Designing a minibinder against the bleomycin resistance protein

The target is a bacterial bleomycin resistance protein, and the binder is a helical miniprotein of 83 residues.

Target sequence: MEFNRLTPELQVSNIAQSKLFYVKQLGFTVEFEREEDRFILISYEGSQLMLEEDHPEAWITEAPVFPRGRGINFQIEVNSLSSIIAKIKEYCITYFREPKEQWYRINNKEEGVKELLIQDPDGYLLRFQEYLGERDYTGLI

Starting binder: MSYRDQIIQLRDQALEALEEISEEKGFTPDEYYEEENEANMALSFAVAFLHDAKTEEEKEAVLQAFRRSMRDFVREQRRREAR

The two are predicted to dock like this:
């Protein structure tokens, strides 16, 4: 098992609810867990998150308030956004932002993505993204 | 009406009540958003429980548990003191 060089750890209010959301509903994989620590490492197509249930000795700066993770979103690149969309529909998950195609300028080209945003049970903002490729930037004369 | 449709209707009714109570009691945007999210997450989990249910009796139990949950949700909002 290899950890990514950056692996976010999220404090969650209820690890069982988080597992239901990420694993059962969205199809993330549990890579391993330490039940005694109420801790899991989950992954989806190479993206990784650590989840740990709240406890008195957690290394946090302030008591968390909903929605958690204010000012952050987690971009999770996926092979097919349609798989995530199907799960969202199946389980009646509410969109923060519905699926939308976006093209971003990078120098003299544009890169296209299709992306959607949802929140997990604690309000952490997830940005699922499918890469669509490049095209020439046509915003010049 | 399917069990899924009934659960959705119950959540919709709870959110309508939340909106009215929120206006009456002066919820902040953050307070409203948190309660709205709670109801929406409860719906999502109830749908997952329906998918796991094997018998009509089990599905009916999920529906009735969700009905109680939304009733209790609304009652809790009504207990809050107005701002």
């Amino acid at each position: 098992m290899e950890f990514n060089r950056l692996t976010p750890e999220l404090q969650v209010s209820n690890i069982a609810q988080s597992k239901l959301f990420y694993v059962k509903q969205l199809g993330f994989t549990v890579e391993f867990e330490r039940e005694e620590d109420r801790f899991i490492l989950i992954s989806y197509e190479g993206s990784q998150l650590m989840l740990e249930e709240d406890h008195p000795e957690a290394w946090i700066t302030e008591a968390p308030v909903f929605p958690r993770g204010r000012g952050i979103n987690f971009q999770i690149e996926v092979n097919s956004l349609s798989s995530i969309i199907a799960k969202i529909k199946e389980y009646c998950i509410t969109y923060f932002r519905e699926p939308k195609e976006q093209w971003y300028r990078i120098n003299n080209k544009e890169e296209g993505v299709k992306e959607l945003l949802i929140q997990d049970p604690d309000g952490y903002l997830l940005r699922f993204q499918e890469y669509l490729g490049e095209r020439d930037y046509t915003g010049l004369i | 009406m399917s069990y899924r449709d009934q659960i959705i209707q119950l959540r919709d009714q709870a959110l309508e009540a939340l909106e009215e109570i929120s206006e009456e009691k002066g919820f902040t945007p953050d307070e409203y958003y948190e309660e709205e999210n709670e109801a929406n997450m409860a719906l999502s989990f109830a749908v997952a429980f329906l998918h796991d249910a094997k018998t009509e009796e089990e599905k009916e139990a999920v529906l009735q548990a969700f009905r109680r949950s939304m009733r209790d949700f609304v009652r809790e909002q009504r207990r809050r003191e107005a701002r």

The site spans the target's helical residues Gln17, Leu20, Phe21, Lys24, Gln25 and Lys89 to Tyr91, along with loop residues including Phe66, Cys92, Thr94 and Pro121. The binder lays its second helix across this surface, while its first helix reaches the Lys89 region. All structures and effects on binding described here come from computation, not from experiment.

Problem: How does the starting design respond to Ala48Ile + Ser69Glu, in the binder's second and third helices?

Solution: The modelled interface improves, and this variant becomes the running best. Ala48 touches only the target's Tyr91, whereas the larger isoleucine also reaches Leu20, Lys24 and Gln25. Binder position 69 has no lasting contact before or after. Better nonpolar filling at 48 is the likely reason, although neither change is tested alone.

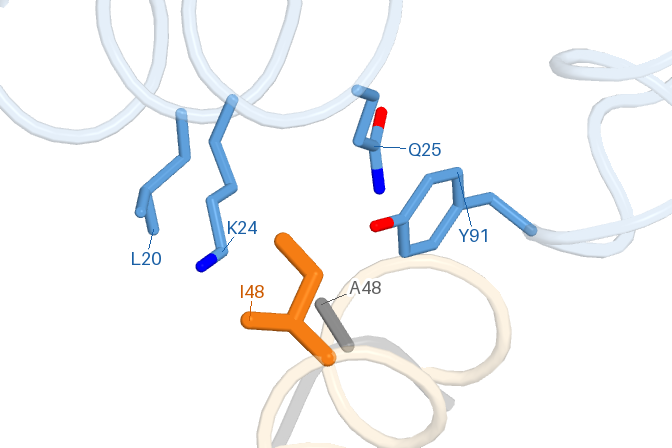
Ala48Ile, with the old side chain in gray, the new one in orange, and target residues Leu20, Lys24, Gln25 and Tyr91 in blue. In every panel, a dashed line is a polar contact in that particular model; the description keeps to bonds found in a majority of the models.

Problem: What does Arg4Asn do in the binder's first helix?

Solution: This variant is expected to be a weaker binder than the running best. Arginine hydrogen bonds to the backbone of the target's Lys89 and Glu90, while asparagine only grazes Glu90 and Cys92. It is probably too short to span the gap, and Arg4 stays.

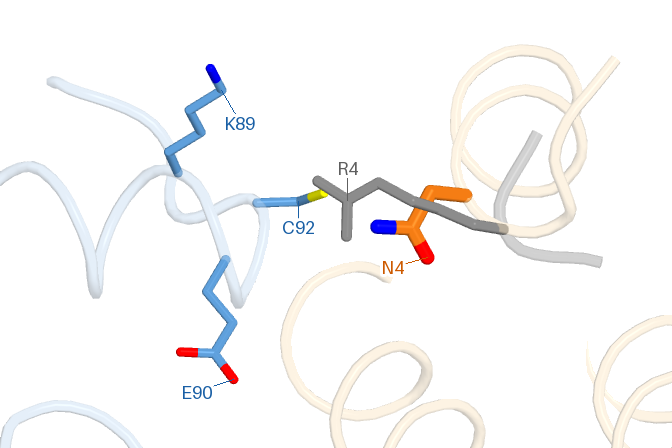
Arg4Asn beside target residues Lys89, Glu90 and Cys92.

Problem: What follows from Phe45Leu, in the binder's second helix?

Solution: The modelled interface deteriorates, so Phe45 is kept. Its ring rests against the target's Gln17, Leu20, Phe21 and Gln25, but leucine merely brushes Leu20 and Gln25. Being hydrophobic is apparently not enough to cover this patch.

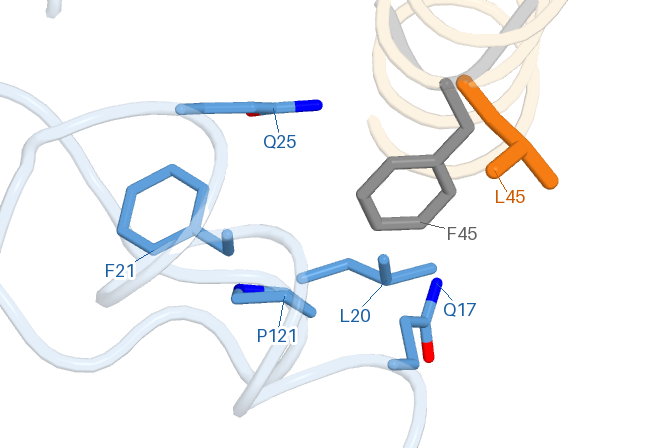
Phe45Leu with target residues Gln17, Leu20, Phe21 and Gln25.

Problem: How does the binder fare with Ile8Thr + Phe45His, in its first and second helices?

Solution: A much weaker binder is expected, and both changes are dropped. No reliable bound arrangement emerges, so the new contacts are unknown. In the running best, Ile8 lies against the target's Cys92 and Phe45 covers the Leu20 patch. Both replacements are more polar, which may suit these surfaces poorly, but their effects cannot be separated.

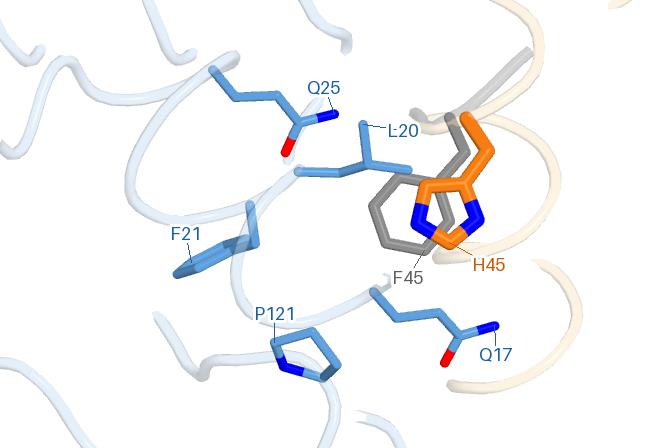
Phe45His overlaid on the running best's pose, near target residues Gln17, Leu20, Phe21 and Gln25.

Problem: What happens when Phe45Trp gives the binder a larger ring?

Solution: The modelled interface deteriorates sharply, and Phe45 remains. The binder can no longer be placed on the target with confidence. Tryptophan is still aromatic, so a plausible inference is that it is too bulky for the space phenylalanine occupies.

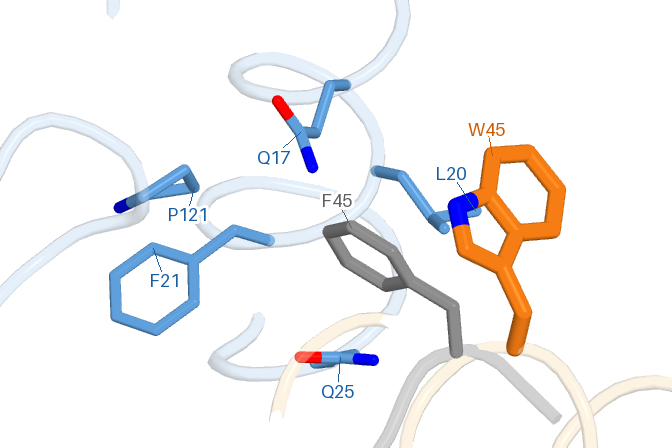
Phe45Trp with target residues Gln17, Leu20, Phe21 and Gln25.

Problem: What is the effect of Leu43Gln, in the binder's second helix?

Solution: This variant is expected to bind far more weakly and is set aside. Leucine sits against the target's Cys92, whereas glutamine makes only glancing contact with Tyr91 and Cys92. A polar amide may be costly beside this nonpolar spot, even though the binder's Ser44 gains a hydrogen bond to the target's Gln25.

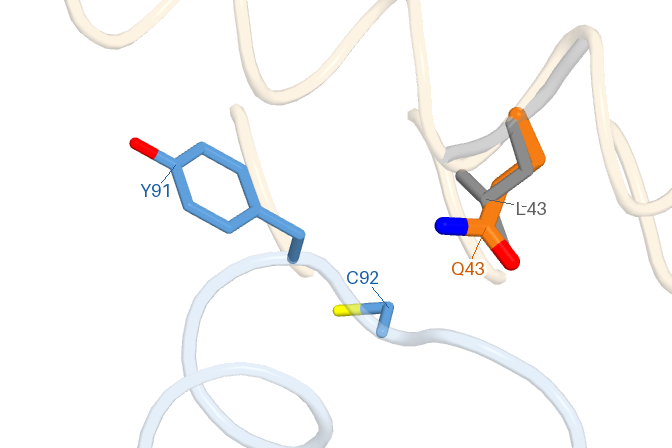
Leu43Gln beside target residues Tyr91 and Cys92.

Problem: How does His51Lys, farther along the same helix, compare?

Solution: The modelled interface is essentially unchanged, and the running best keeps His51. Lysine preserves the packing against the target's Glu90 and Tyr91 and adds a salt bridge to Glu90. That attraction may be offset by the cost of shedding water and restraining a flexible side chain.

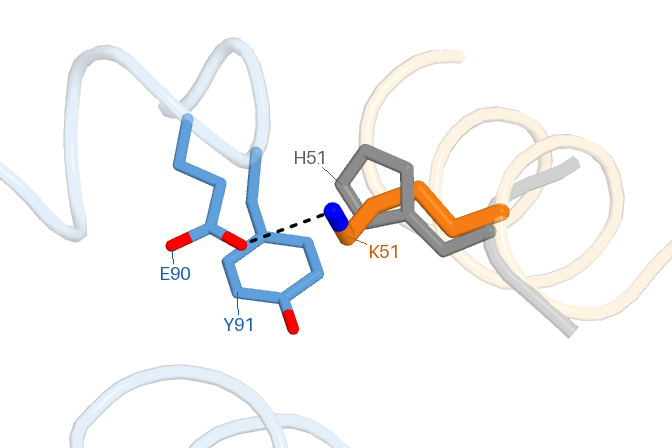
His51Lys beside target residues Glu90 and Tyr91.

Problem: What comes of Asn40Ser + Met41Ile in the binder's second helix?

Solution: Weaker binding is predicted, so neither change is carried forward. Position 40 skims the target's Thr94 either way. Met41 contacts the target's Phe21 and Pro121, but isoleucine keeps only Pro121, and the binder's Asn37 loses its hydrogen bond to that proline's backbone. Shorter reach at 41 is a reasonable explanation, though the serine may contribute.

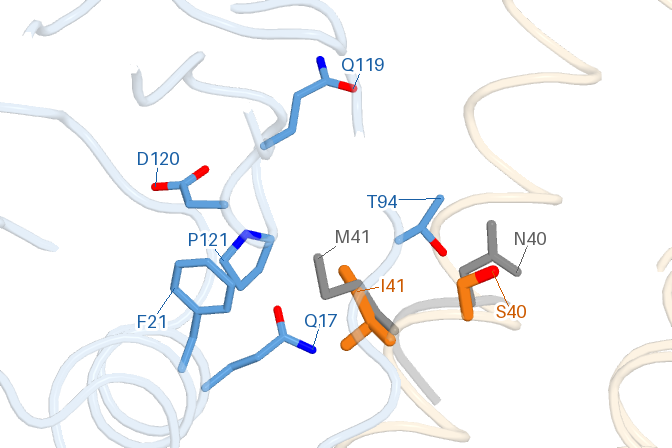
Asn40Ser + Met41Ile with target residues including Phe21, Thr94 and Pro121.

Problem: What does Leu43Gly do to the binder?

Solution: The modelled interface deteriorates, and Leu43 stays. Contact with the target's Cys92 disappears at this position, and the binder's Arg4 loses its hydrogen bond to the target's Glu90 backbone. Glycine may also loosen the helix. The setback is smaller than with glutamine, suggesting that a misplaced polar group costs more here than a gap.

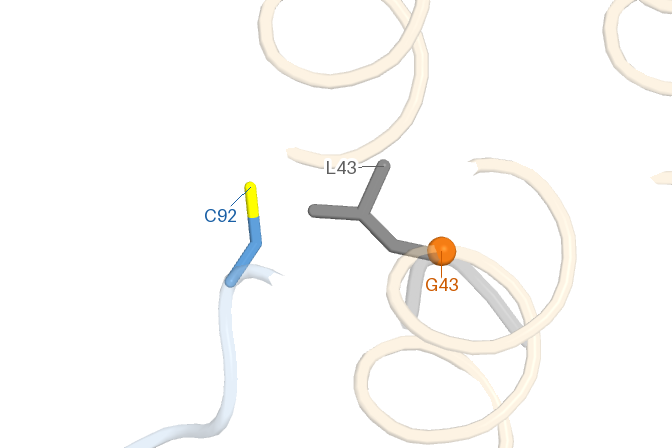
Leu43Gly beside target residue Cys92.

Problem: How does Leu43Tyr + Ile48Leu play out in the binder's second helix?

Solution: This variant is expected to be a much weaker binder and is discarded. It yields no dependable complex to inspect. Tyrosine might crowd the target's Cys92, and leucine's different branching might fit less well between the target's Leu20 and Tyr91, but either change or both could be responsible.

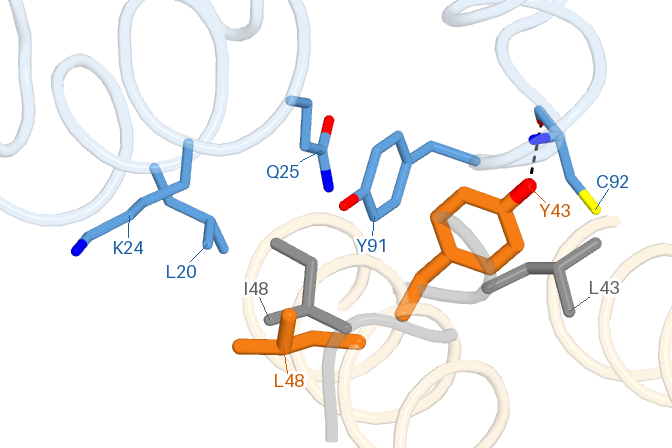
Leu43Tyr + Ile48Leu with target residues Leu20, Lys24, Gln25, Tyr91 and Cys92.

Problem: Where does Asn40Thr + Phe45Val leave the binder?

Solution: The modelled interface deteriorates greatly, and the running best stands. Thr40 only skims the target's Cys92 and Thr94. Val45 loses the ring's contacts with Gln17 and Phe21 and hardly reaches Leu20 and Gln25, while the binder's Ser44 loses its backbone hydrogen bond to Gln25. Underfilling at 45 would agree with the leucine result, although this pair does not isolate it.

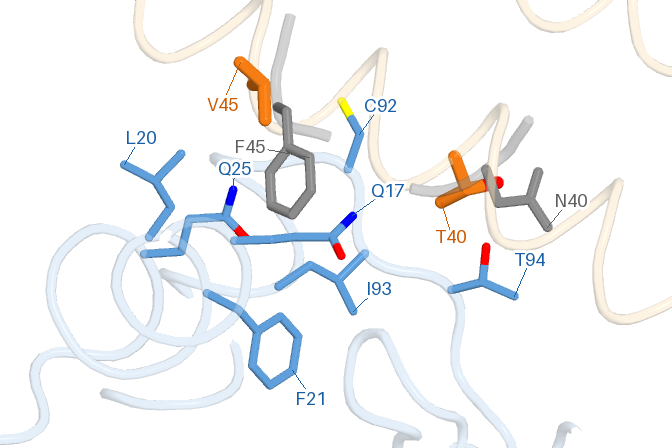
Asn40Thr + Phe45Val with target residues including Leu20, Gln25, Cys92 and Thr94.

Problem: What results from Glu34Asp, earlier in the binder's second helix?

Solution: A weaker binder is expected, so Glu34 is retained. Both side chains lie against the target's Phe66, so that contact does not explain the difference. The cause may lie nearby: the binder's Asp30 loses its salt bridge to the target's Arg70, Tyr33 its contact with Pro67, and Asn37 its hydrogen bond to Pro121.

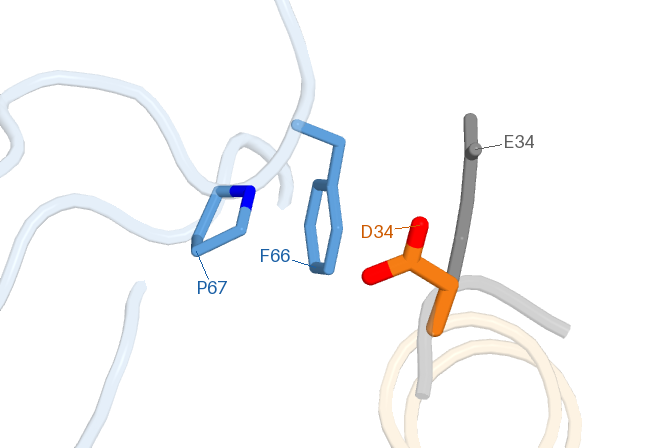
Glu34Asp beside target residues Phe66 and Pro67.

Problem: How does the binder respond to Met41Phe?

Solution: The modelled interface improves, and the change joins Ala48Ile + Ser69Glu in the running best. Phenylalanine keeps methionine's contacts with the target's Phe21 and Pro121 and also reaches Asp120. A broad, rigid ring probably suits these aromatic and proline surfaces better than a flexible chain does.

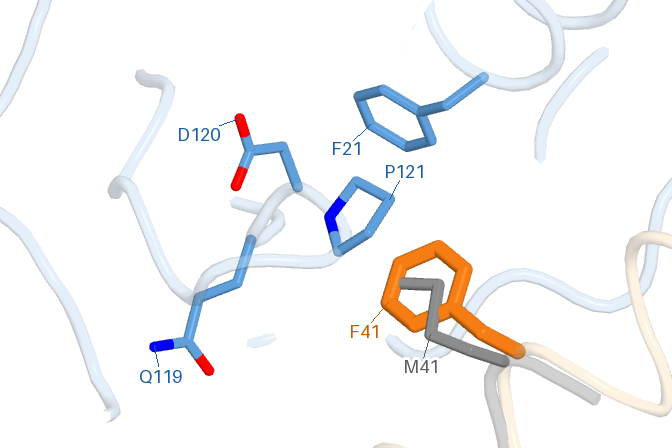
Met41Phe with target residues Phe21, Gln119, Asp120 and Pro121.

Problem: What happens when Arg4Asp reverses a charge in the binder's first helix?

Solution: Binding is expected to weaken, and Arg4 is kept. Aspartate makes no lasting contact, so the hydrogen bonds to the target's Lys89 and Glu90 backbone vanish. The binder's His51 also loses its packing against Glu90 and Tyr91. Together with the asparagine result, this suggests that the position needs a long hydrogen bond donor.

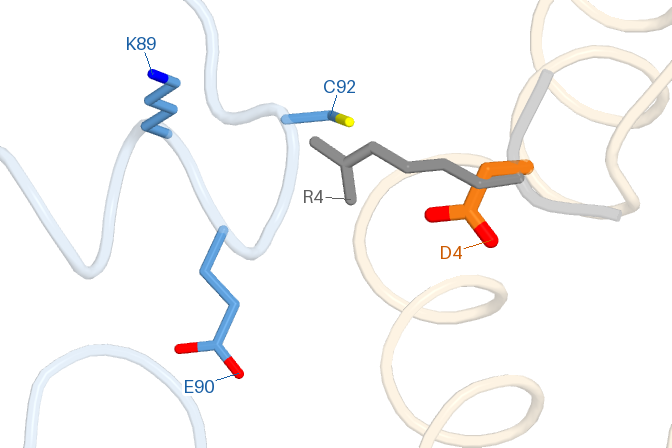
Arg4Asp beside target residues Lys89, Glu90 and Cys92.

Problem: What does Arg4Tyr + Phe45His do to the binder?

Solution: The modelled interface deteriorates severely, and neither change is adopted. The binder has no trustworthy placement from which to read contacts. The variant replaces both the arginine that holds the target's backbone and the ring that covers its Leu20 patch. Both variants containing His45 fare very poorly, but each carries another change.

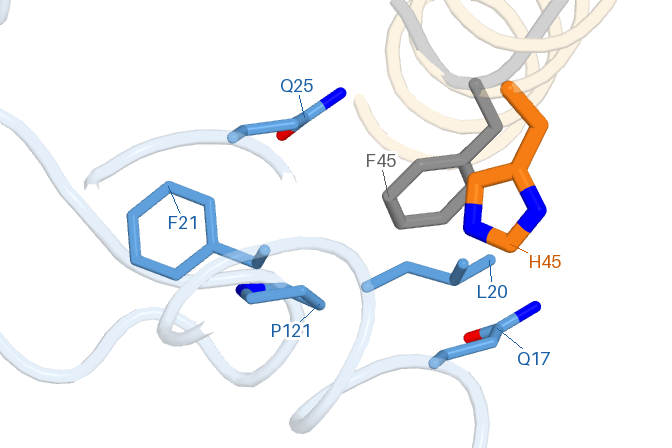
Phe45His laid onto the running best's pose, with target residues Gln17, Leu20, Phe21 and Gln25.

Problem: What is the outcome of Asp52Ile, late in the binder's second helix?

Solution: This variant is expected to be a far weaker binder, so Asp52 stays. Aspartate forms a salt bridge with the target's Lys24, which uncharged isoleucine cannot do. Losing that pairing is the likely cause, though no convincing bound structure is available to check it.

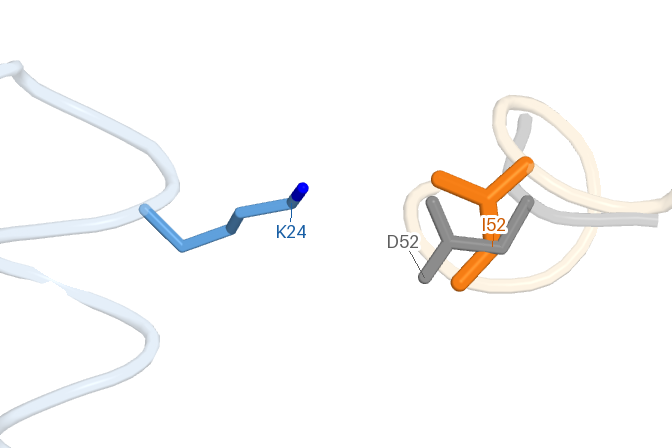
Asp52Ile overlaid on the running best's pose, beside target residue Lys24.

The best design overall carries Met41Phe + Ala48Ile + Ser69Glu. Its interface is confidently predicted, and it is expected to be a much stronger binder than the starting design.

Final binder: MSYRDQIIQLRDQALEALEEISEEKGFTPDEYYEEENEANFALSFAVIFLHDAKTEEEKEAVLQAFRREMRDFVREQRRREAR

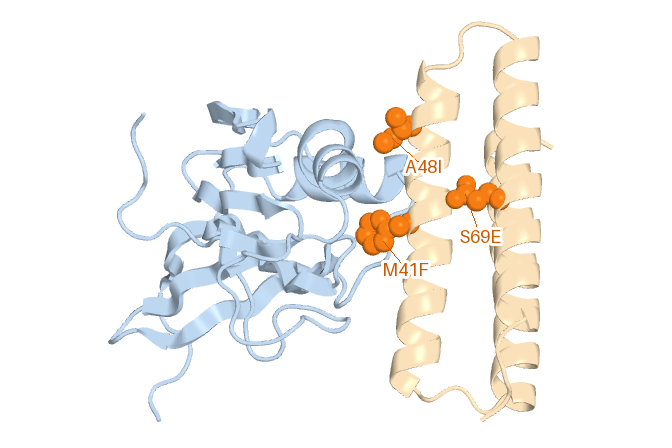
The whole final complex, with the target in pale blue, the binder in pale orange and the side chains that differ from the start as orange spheres.

Against this target, the predictions favor a closely fitted hydrophobic face on the binder's second helix. Phe41 meets the target's Phe21 and Pro121, Leu43 meets Cys92, Phe45 covers the patch around Leu20 and Gln25, and Ile48 spans Leu20 to Tyr91. Around that face they favor polar side chains with suitable reach: the binder's Arg4 for the target's Lys89 and Glu90 backbone, Asp52 for Lys24, and glutamate over aspartate at 34, beside Phe66. Binder position 51 accepts histidine or lysine, and Glu69 has no evident interface role.

The predictions disfavor smaller or bulkier replacements for the binder's Phe45, a polar or missing side chain at 43, short side chains at 4, and a nonpolar residue in place of the acid at 52.